The target is PCC1, a subunit of the EKC/KEOPS complex of Saccharomyces cerevisiae.

Target sequence: MTSKREKSLDHTLELKIPFETERQATIATKVLSPDPILKPQDFQVDYSSEKNVMLVQFRSIDDRVLRVGVSSIIDSIKTIVEAMDVLS

Starting nanobody, numbered sequentially along its chain: QVQLQESGGGLVQPGGSLRLSCAASGFTYSRALWGWVRQAPGEGREWVSAIITSDGERYYADSVKGRFTIARDNVKNTLYLLMDSLKSDDTAVYYCARIDVPYRYFPGTSDYWGQGTQVTVSS

A model of the two together, with the target as the first chain:
């Protein structure tokens, strides 16, 4: 039996973002999570949190798509981190 | 441009209730953390409660769970904090705060603060 293989999302990146408190990490994760992905077959991002750390896992079909997707999302992450520092 | 205006603070006895309001104007469609931050004299700021505007999920600090309720009125574009069973430890300036996070491809994430409203719980 043969199976059709889709393009692999094998270009990956992982970010670990520490917050001052567990609550901050949880809230940041929840704010960022509902971000519609235009081409989910080409790019995926997963947010989770454990203790005071937000984990962001990126998966992509190639380096170009990975770079563009990560860069876009990093801007949002930077703003949330900076806002949490100001607010806490 | 987003503007946030708080009201509803005041002096209340322990066990009493207050309702804070935060009227918002000029906001755009975006993901946002919209909530209440308090600061007692000589202390740091503390998130008390917040709502995620995209799905309405609510968060409360452990110190206020069961006593405070956050609510949003989308018609009036107003955020409320209903505070019941108030204690002297709740004395603080309460700020309405909103962190706007546009959806991807729309940069412009910003944070907004109200002027603050004083809540004093004293017997």
């Amino acid at each position: 039996m043969t199976s059709k293989r889709e393009k692999s999302l094998d270009h990956t990146l992982e970010l670990k973002i520490p917050f001052e408190t567990e609550r901050q990490a949880t809230i940041a994760t929840k704010v960022l999570s509902p971000d519609p992905i235009l081409k989910p077959q080409d790019f995926q991002v997963d947010y989770s949190s454990e203790k005071n750390v937000m984990l962001v896992q990126f998966r992509s079909i190639d380096d170009r798509v990975l770079r563009v997707g990560v860069s876009s999302i990093i801007d949002s992450i930077k703003t949330i981190v900076e806002a949490m520092d100001v607010l806490s | 441009q987003v503007q946030l205006q708080e009201s509803g603070g005041g002096l209340v006895q322990p066990g009493g209730s207050l309702r804070l309001s935060c009227a918002a104007s000029g906001f755009t469609y975006s993901r946002a953390l919209w909530g209440w931050v308090r600061q007692a004299p000589g202390e740091g700021r503390e998130w008390v409660s917040a709502i995620i505007t995209s799905d309405g999920e609510r968060y409360y600090a452990d110190s206020v769970k069961g006593r405070f309720t956050i609510a949003r009125d989308n018609v009036k574009n107003t955020l409320y904090l209903l505070m019941d069973s108030l204690k002297s430890d709740d004395t603080a300036v309460y700020y309405c705060a909103r962190i706007d996070v546009p959806y991807r491809y729309f940069p412009g994430t910003s944070d907004y603060w109200g002027q603050g409203t004083q809540v004093t719980v004293s017997s």

All structures and effects on binding described here are computed predictions, not measurements.

## Round 1: V101->M

The starting nanobody, the first working design, has no reliable pose, so its contacts are unknown. What happens with V101->M, which lengthens a hydrophobic side chain in CDR3?

Computed binding goes down, and the edit is dropped. The pose remains too uncertain to show why.

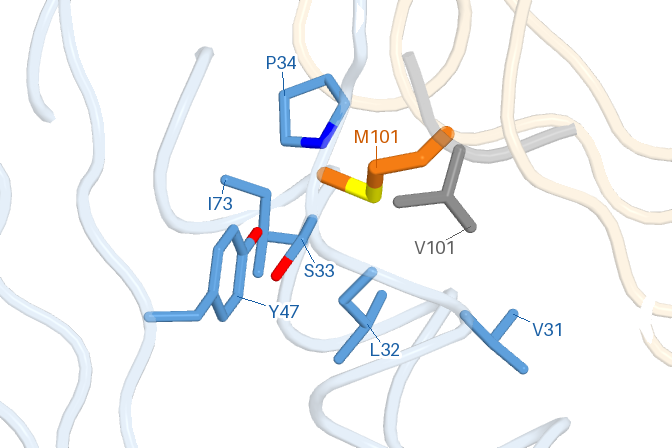
V101->M, with the old binder laid onto the new pose, shows the old side chain in gray, the new one in orange, and target V31, L32, S33, P34, Y47 and I73 in blue. These views use one predicted model apiece and draw its polar contacts as dashes; the text goes by what most predictions agree on, which may be fewer bonds.

## Round 2: R31->Q

Binder R31, in CDR1, has no known partner in the starting design. What does removing its charge with R31->Q do?

It lowers computed binding, so arginine stays. Neither version is placed well enough for contacts to explain this.

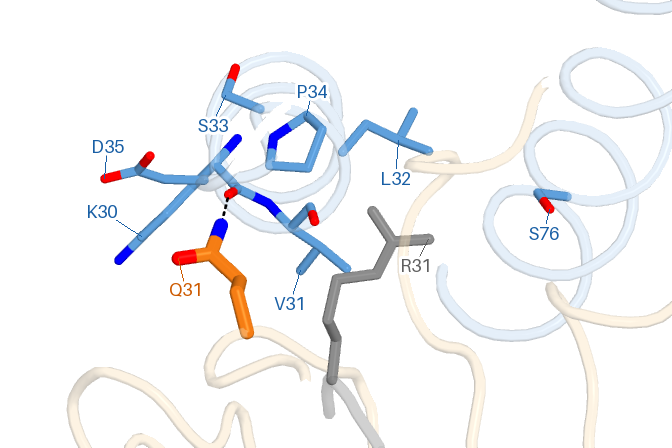
R31->Q is shown with target K30, V31, L32, S33, P34, D35 and S76.

## Round 3: I52->Q

I52->Q makes a hydrophobic CDR2 residue polar, again with no established contacts to go on. Which way does the prediction move?

Computed binding falls, and the working design keeps isoleucine. There is still no dependable pose to interpret.

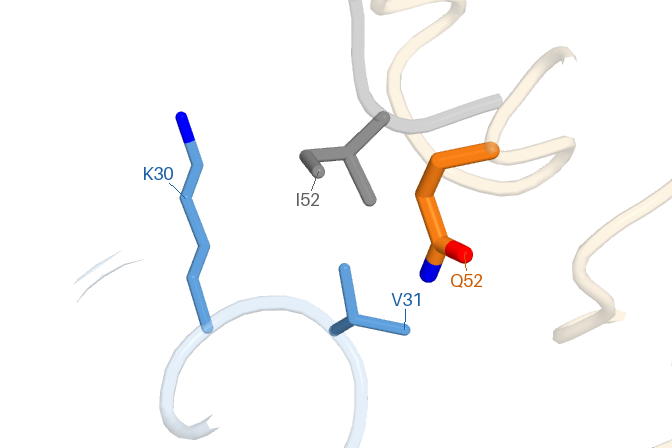
I52->Q appears beside target K30 and V31.

## Round 4: T109->V

In CDR3, T109->V swaps a hydroxyl for a methyl on a residue whose partners are undefined. How does the design respond?

Computed binding stays about level, and the edit is not adopted. With both poses uncertain, this says little about the hydroxyl's value in a formed interface.

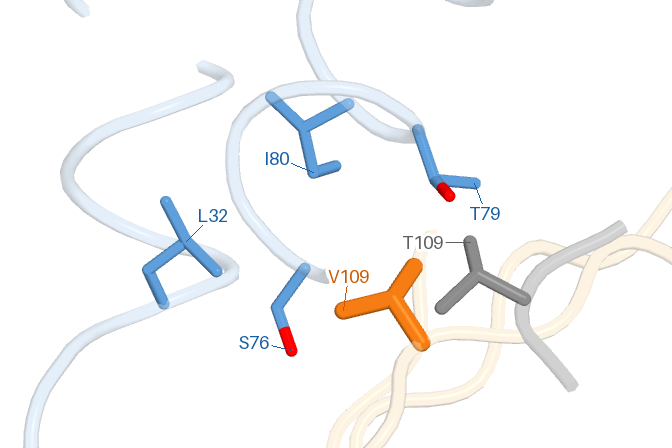
T109->V is drawn with target L32, S76, T79 and I80.

## Round 5: E57->Q/D100->Q/D111->L

E57->Q/D100->Q/D111->L removes a negative charge from CDR2 and two from CDR3, none with known contacts. What is the combined effect?

Computed binding goes up, and all three edits enter the working design. A pose emerges in which binder L111 rests against A83 on a target helix. Binder Q57 only grazes target K30, and Q100 has no lasting contact.

Leucine plausibly suits alanine's small nonpolar surface better than aspartate does, and shedding negative charge may also help. Because the edits arrive together, none can take the credit alone.

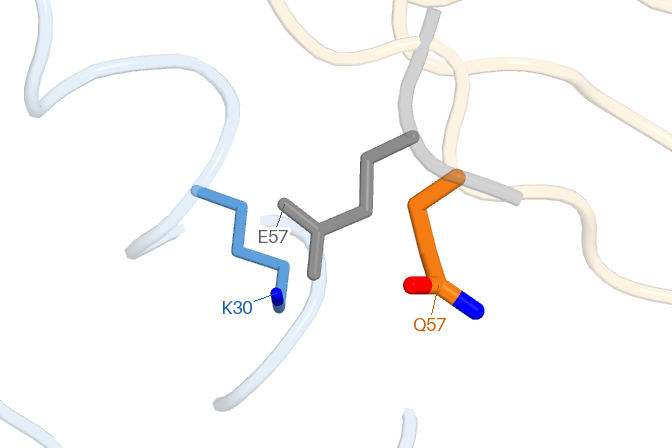
E57->Q is shown next to target K30.

## Round 6: P102->R

Binder P102, in CDR3, makes no consistent contact with the target. What follows from P102->R, which adds charge and frees the backbone from proline's ring?

Computed binding rises, and the edit is kept. R102 has no steady partner either, but contacts change elsewhere. Binder R31 gains a hydrogen bond to the backbone of target K30, binder Y105 gains one to target D42, and binder F106 meets target F43. Losses include the salt bridge from binder D62 to target R23. The benefit is probably indirect, with CDR3 settling differently without proline.

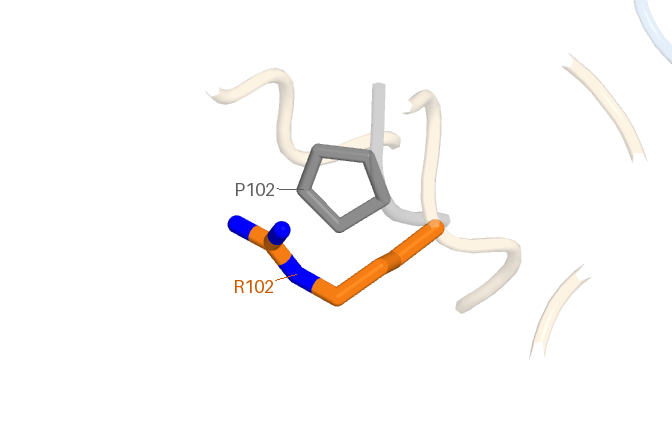
P102->R is shown with no target residue near enough to draw.

## Round 7: Q100->D/T109->V/S110->R

In CDR3, Q100 has no stable contact, T109 hydrogen-bonds to target S76 and lies against S76 and T79, and binder S110 brushes T79. How does Q100->D/T109->V/S110->R fare?

Computed binding probably goes down, so the set is left behind. V109 keeps the packing but cannot make the side-chain hydrogen bond, while D100 and R110 find no steady partners. Binder P107 also loses its backbone hydrogen bond to target S72. The hydroxyl may matter now that there is a defined pose, though either new charge could also be responsible.

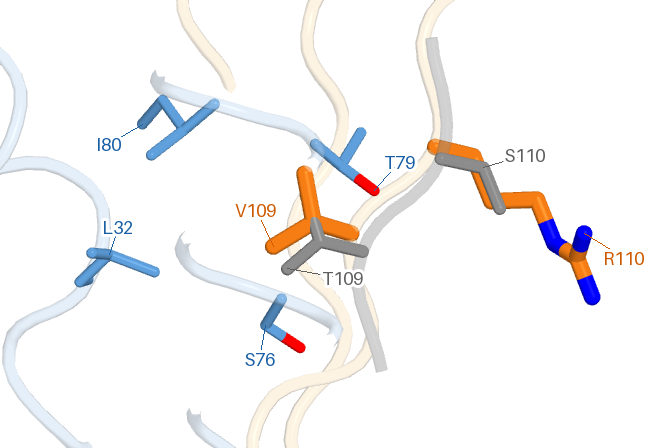
T109->V and S110->R appear with target L32, S76, T79 and I80.

## Round 8: T109->L

Binder T109 still sits against target S76 and T79, hydrogen-bonded to S76. What does the larger, nonpolar side chain of T109->L do here?

Computed binding drops, and threonine is retained. Leucine keeps the packing, reaches target V31 and L32 as well, and bonds to S76 through its backbone. Elsewhere, binder V101 leaves target V31 and binder Y105 leaves target P40. A small side chain with a hydroxyl seems to fit better, perhaps because extra bulk displaces its neighbors.

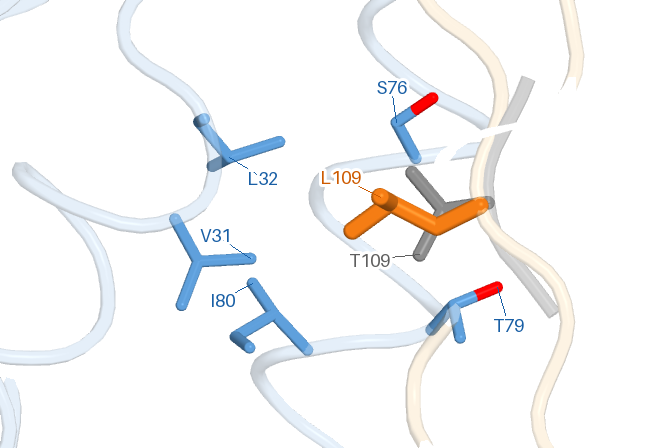
T109->L is shown among target V31, L32, S76, T79 and I80.

## Round 9: S30->G

Binder S30, in CDR1, has no persistent target contact. What happens when S30->G removes its side chain?

Computed binding goes down sharply, and the edit is discarded. Glycine has no steady contact either, yet the salt bridge from binder D55 to target K30 disappears, as does the packing of binder R45 against target V86. Direct contacts at position 30 do not explain the drop. One possibility is that flexible glycine loosens a loop that helps position the binder.

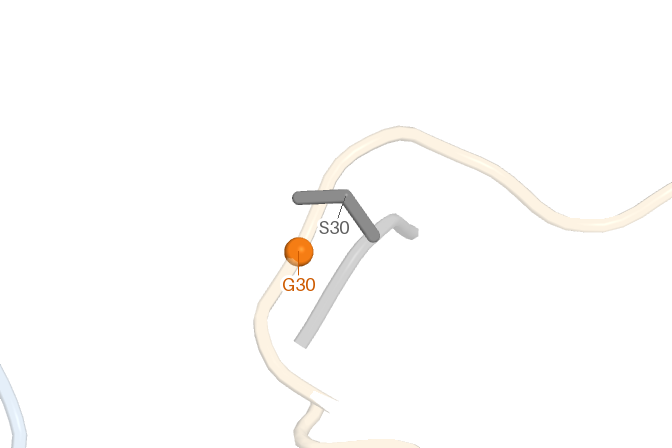
S30->G is shown without target residues, as none is close enough.

## Round 10: V101->F/Y103->H/S110->A

Within CDR3, V101 touches target V31, Y103 leans on target L38, and S110 skims target T79. What comes of V101->F/Y103->H/S110->A?

The result is a large fall in computed binding, and none of the edits is kept. F101 spreads over target V31, L32 and I80. H103 hydrogen-bonds to target D35 and contacts I37, while A110 has no stable partner. Meanwhile, binder L33 loses target I27 and binder R45 loses target V86. The new local contacts may come at the expense of the wider fit, but no single edit can be blamed.

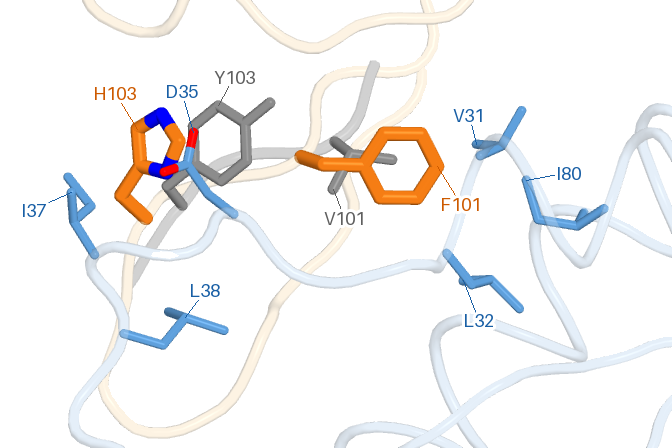
Y103->H and V101->F are drawn with target V31, L32, D35, I37, L38 and I80.

## Round 11: R31->W

Binder R31 now hydrogen-bonds to the backbone of target K30 and S33. What is the effect of putting a broad aromatic ring in CDR1 with R31->W?

Computed binding plunges, so R31 remains. The nanobody no longer has a reliable pose. Arginine's reach, charge and multiple hydrogen-bond donors probably suit the backbone carbonyls at this helix end, which would also fit the decline with glutamine in round 2.

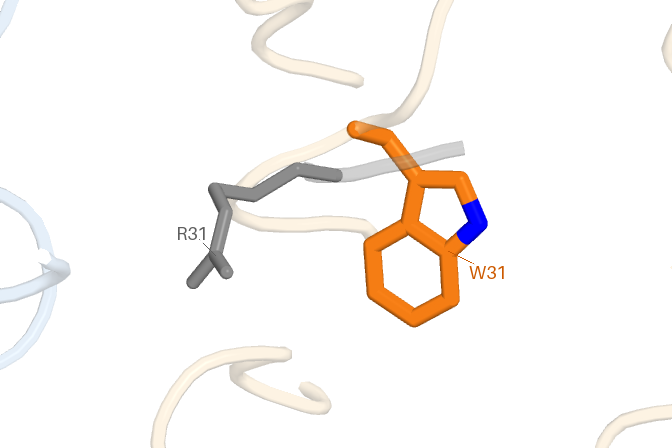
R31->W is shown with the old binder laid onto the new pose and no target residue within drawing range.

## Round 12: L111->K

Binder L111, in CDR3, rests on target A83. How does the design respond to a positive charge from L111->K?

Computed binding falls steeply, and leucine stays. Lysine leaves A83 to lie against target T79 and form a salt bridge with target E82. The pose shifts, separating binder Y105 from target P40 and D42 and breaking the backbone hydrogen bond from binder Y60 to target R23. The new salt bridge apparently cannot replace a nonpolar contact that helps keep the binder aligned.

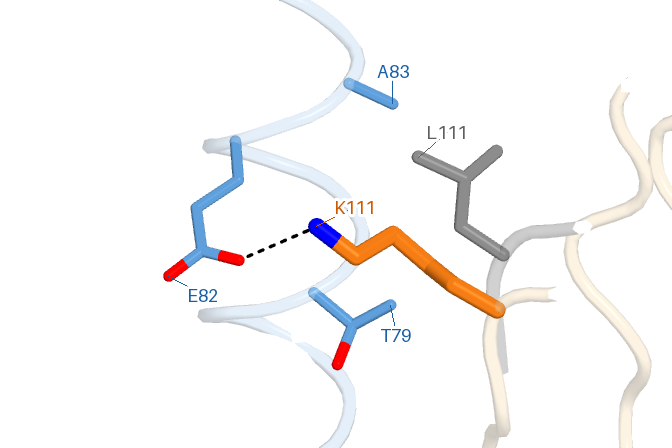
L111->K appears with target T79, E82 and A83.

## Round 13: G108->T

Binder G108, in CDR3, makes only glancing contact with target S76. What does adding a branched side chain through G108->T do?

Computed binding goes up, and the edit joins the working design. Threonine itself still only grazes S76, but new packing appears between binder T109 and target I80, binder Y105 and target F43, and binder R31 and target S33. Threonine may restrict the loop to a shape that presents its neighbors better.

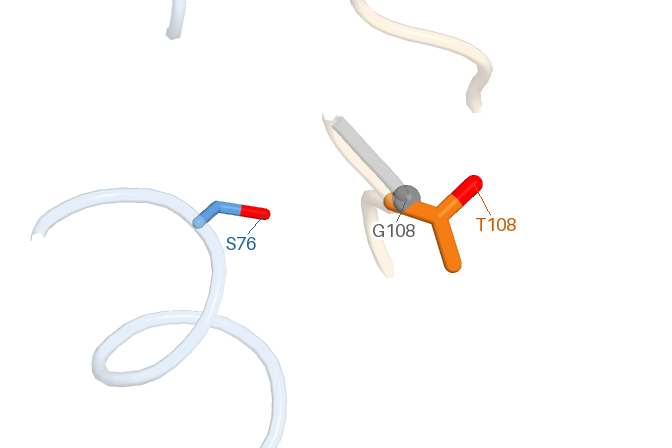
G108->T is shown beside target S76.

## Round 14: P107->S

Binder P107, in CDR3, nestles against target I73, and its backbone hydrogen-bonds to target S72 and S76. Where does P107->S take the prediction?

Computed binding moves down, and proline is kept. Serine preserves the backbone bonds and adds a side-chain bond to S76, but gives up I73. Binder Y105 also loses target F43. Proline's nonpolar ring and rigidity are likely worth more here than the extra hydrogen bond.

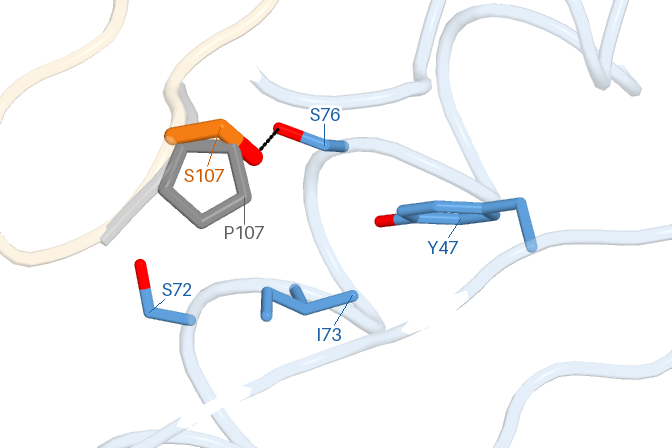
P107->S is drawn with target Y47, S72, I73 and S76.

## What the predictions favor

The best design comes from round 13 and carries E57->Q/D100->Q/P102->R/G108->T/D111->L. Its computed binding is far above that of the start, and its interface is predicted with moderate confidence.

Final sequence: QVQLQESGGGLVQPGGSLRLSCAASGFTYSRALWGWVRQAPGEGREWVSAIITSDGQRYYADSVKGRFTIARDNVKNTLYLLMDSLKSDDTAVYYCARIQVRYRYFPTTSLYWGQGTQVTVSS

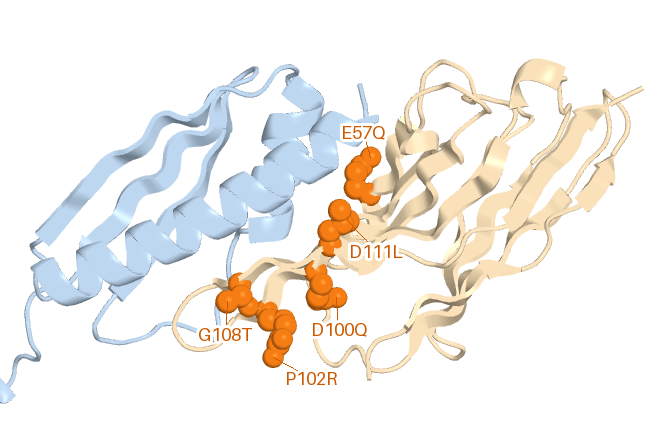
The final complex shows the target in pale blue and the binder in pale orange, with side chains that differ from the start as orange spheres.

The predictions favor a CDR3 that fits closely along the target's helices: proline at 107 against I73, a small hydroxyl-bearing residue at 109 against S76, nonpolar leucine at 111 against A83, and probably compact valine at 101 against V31. Aromatic binder residues Y103, Y105 and F106 cover the region around target L32, P40 and F43, though none is tested alone.

Outside CDR3, arginine is favored at binder position 31, where it bonds to the target backbone and pairs with target D35. In the final model, binder I52 covers target I27, binder D55 pairs with target K30, and framework residues R45, W47 and W113 meet the nonpolar patch at target V86 and L87.

Positions with little direct contact also count, with serine favored at 30, arginine at 102 and threonine at 108, probably for loop shape. The predictions argue against glycine at 30, glutamine or tryptophan at 31, serine at 107, leucine at 109 and lysine at 111. Several of these gain a local contact while giving up others across the interface.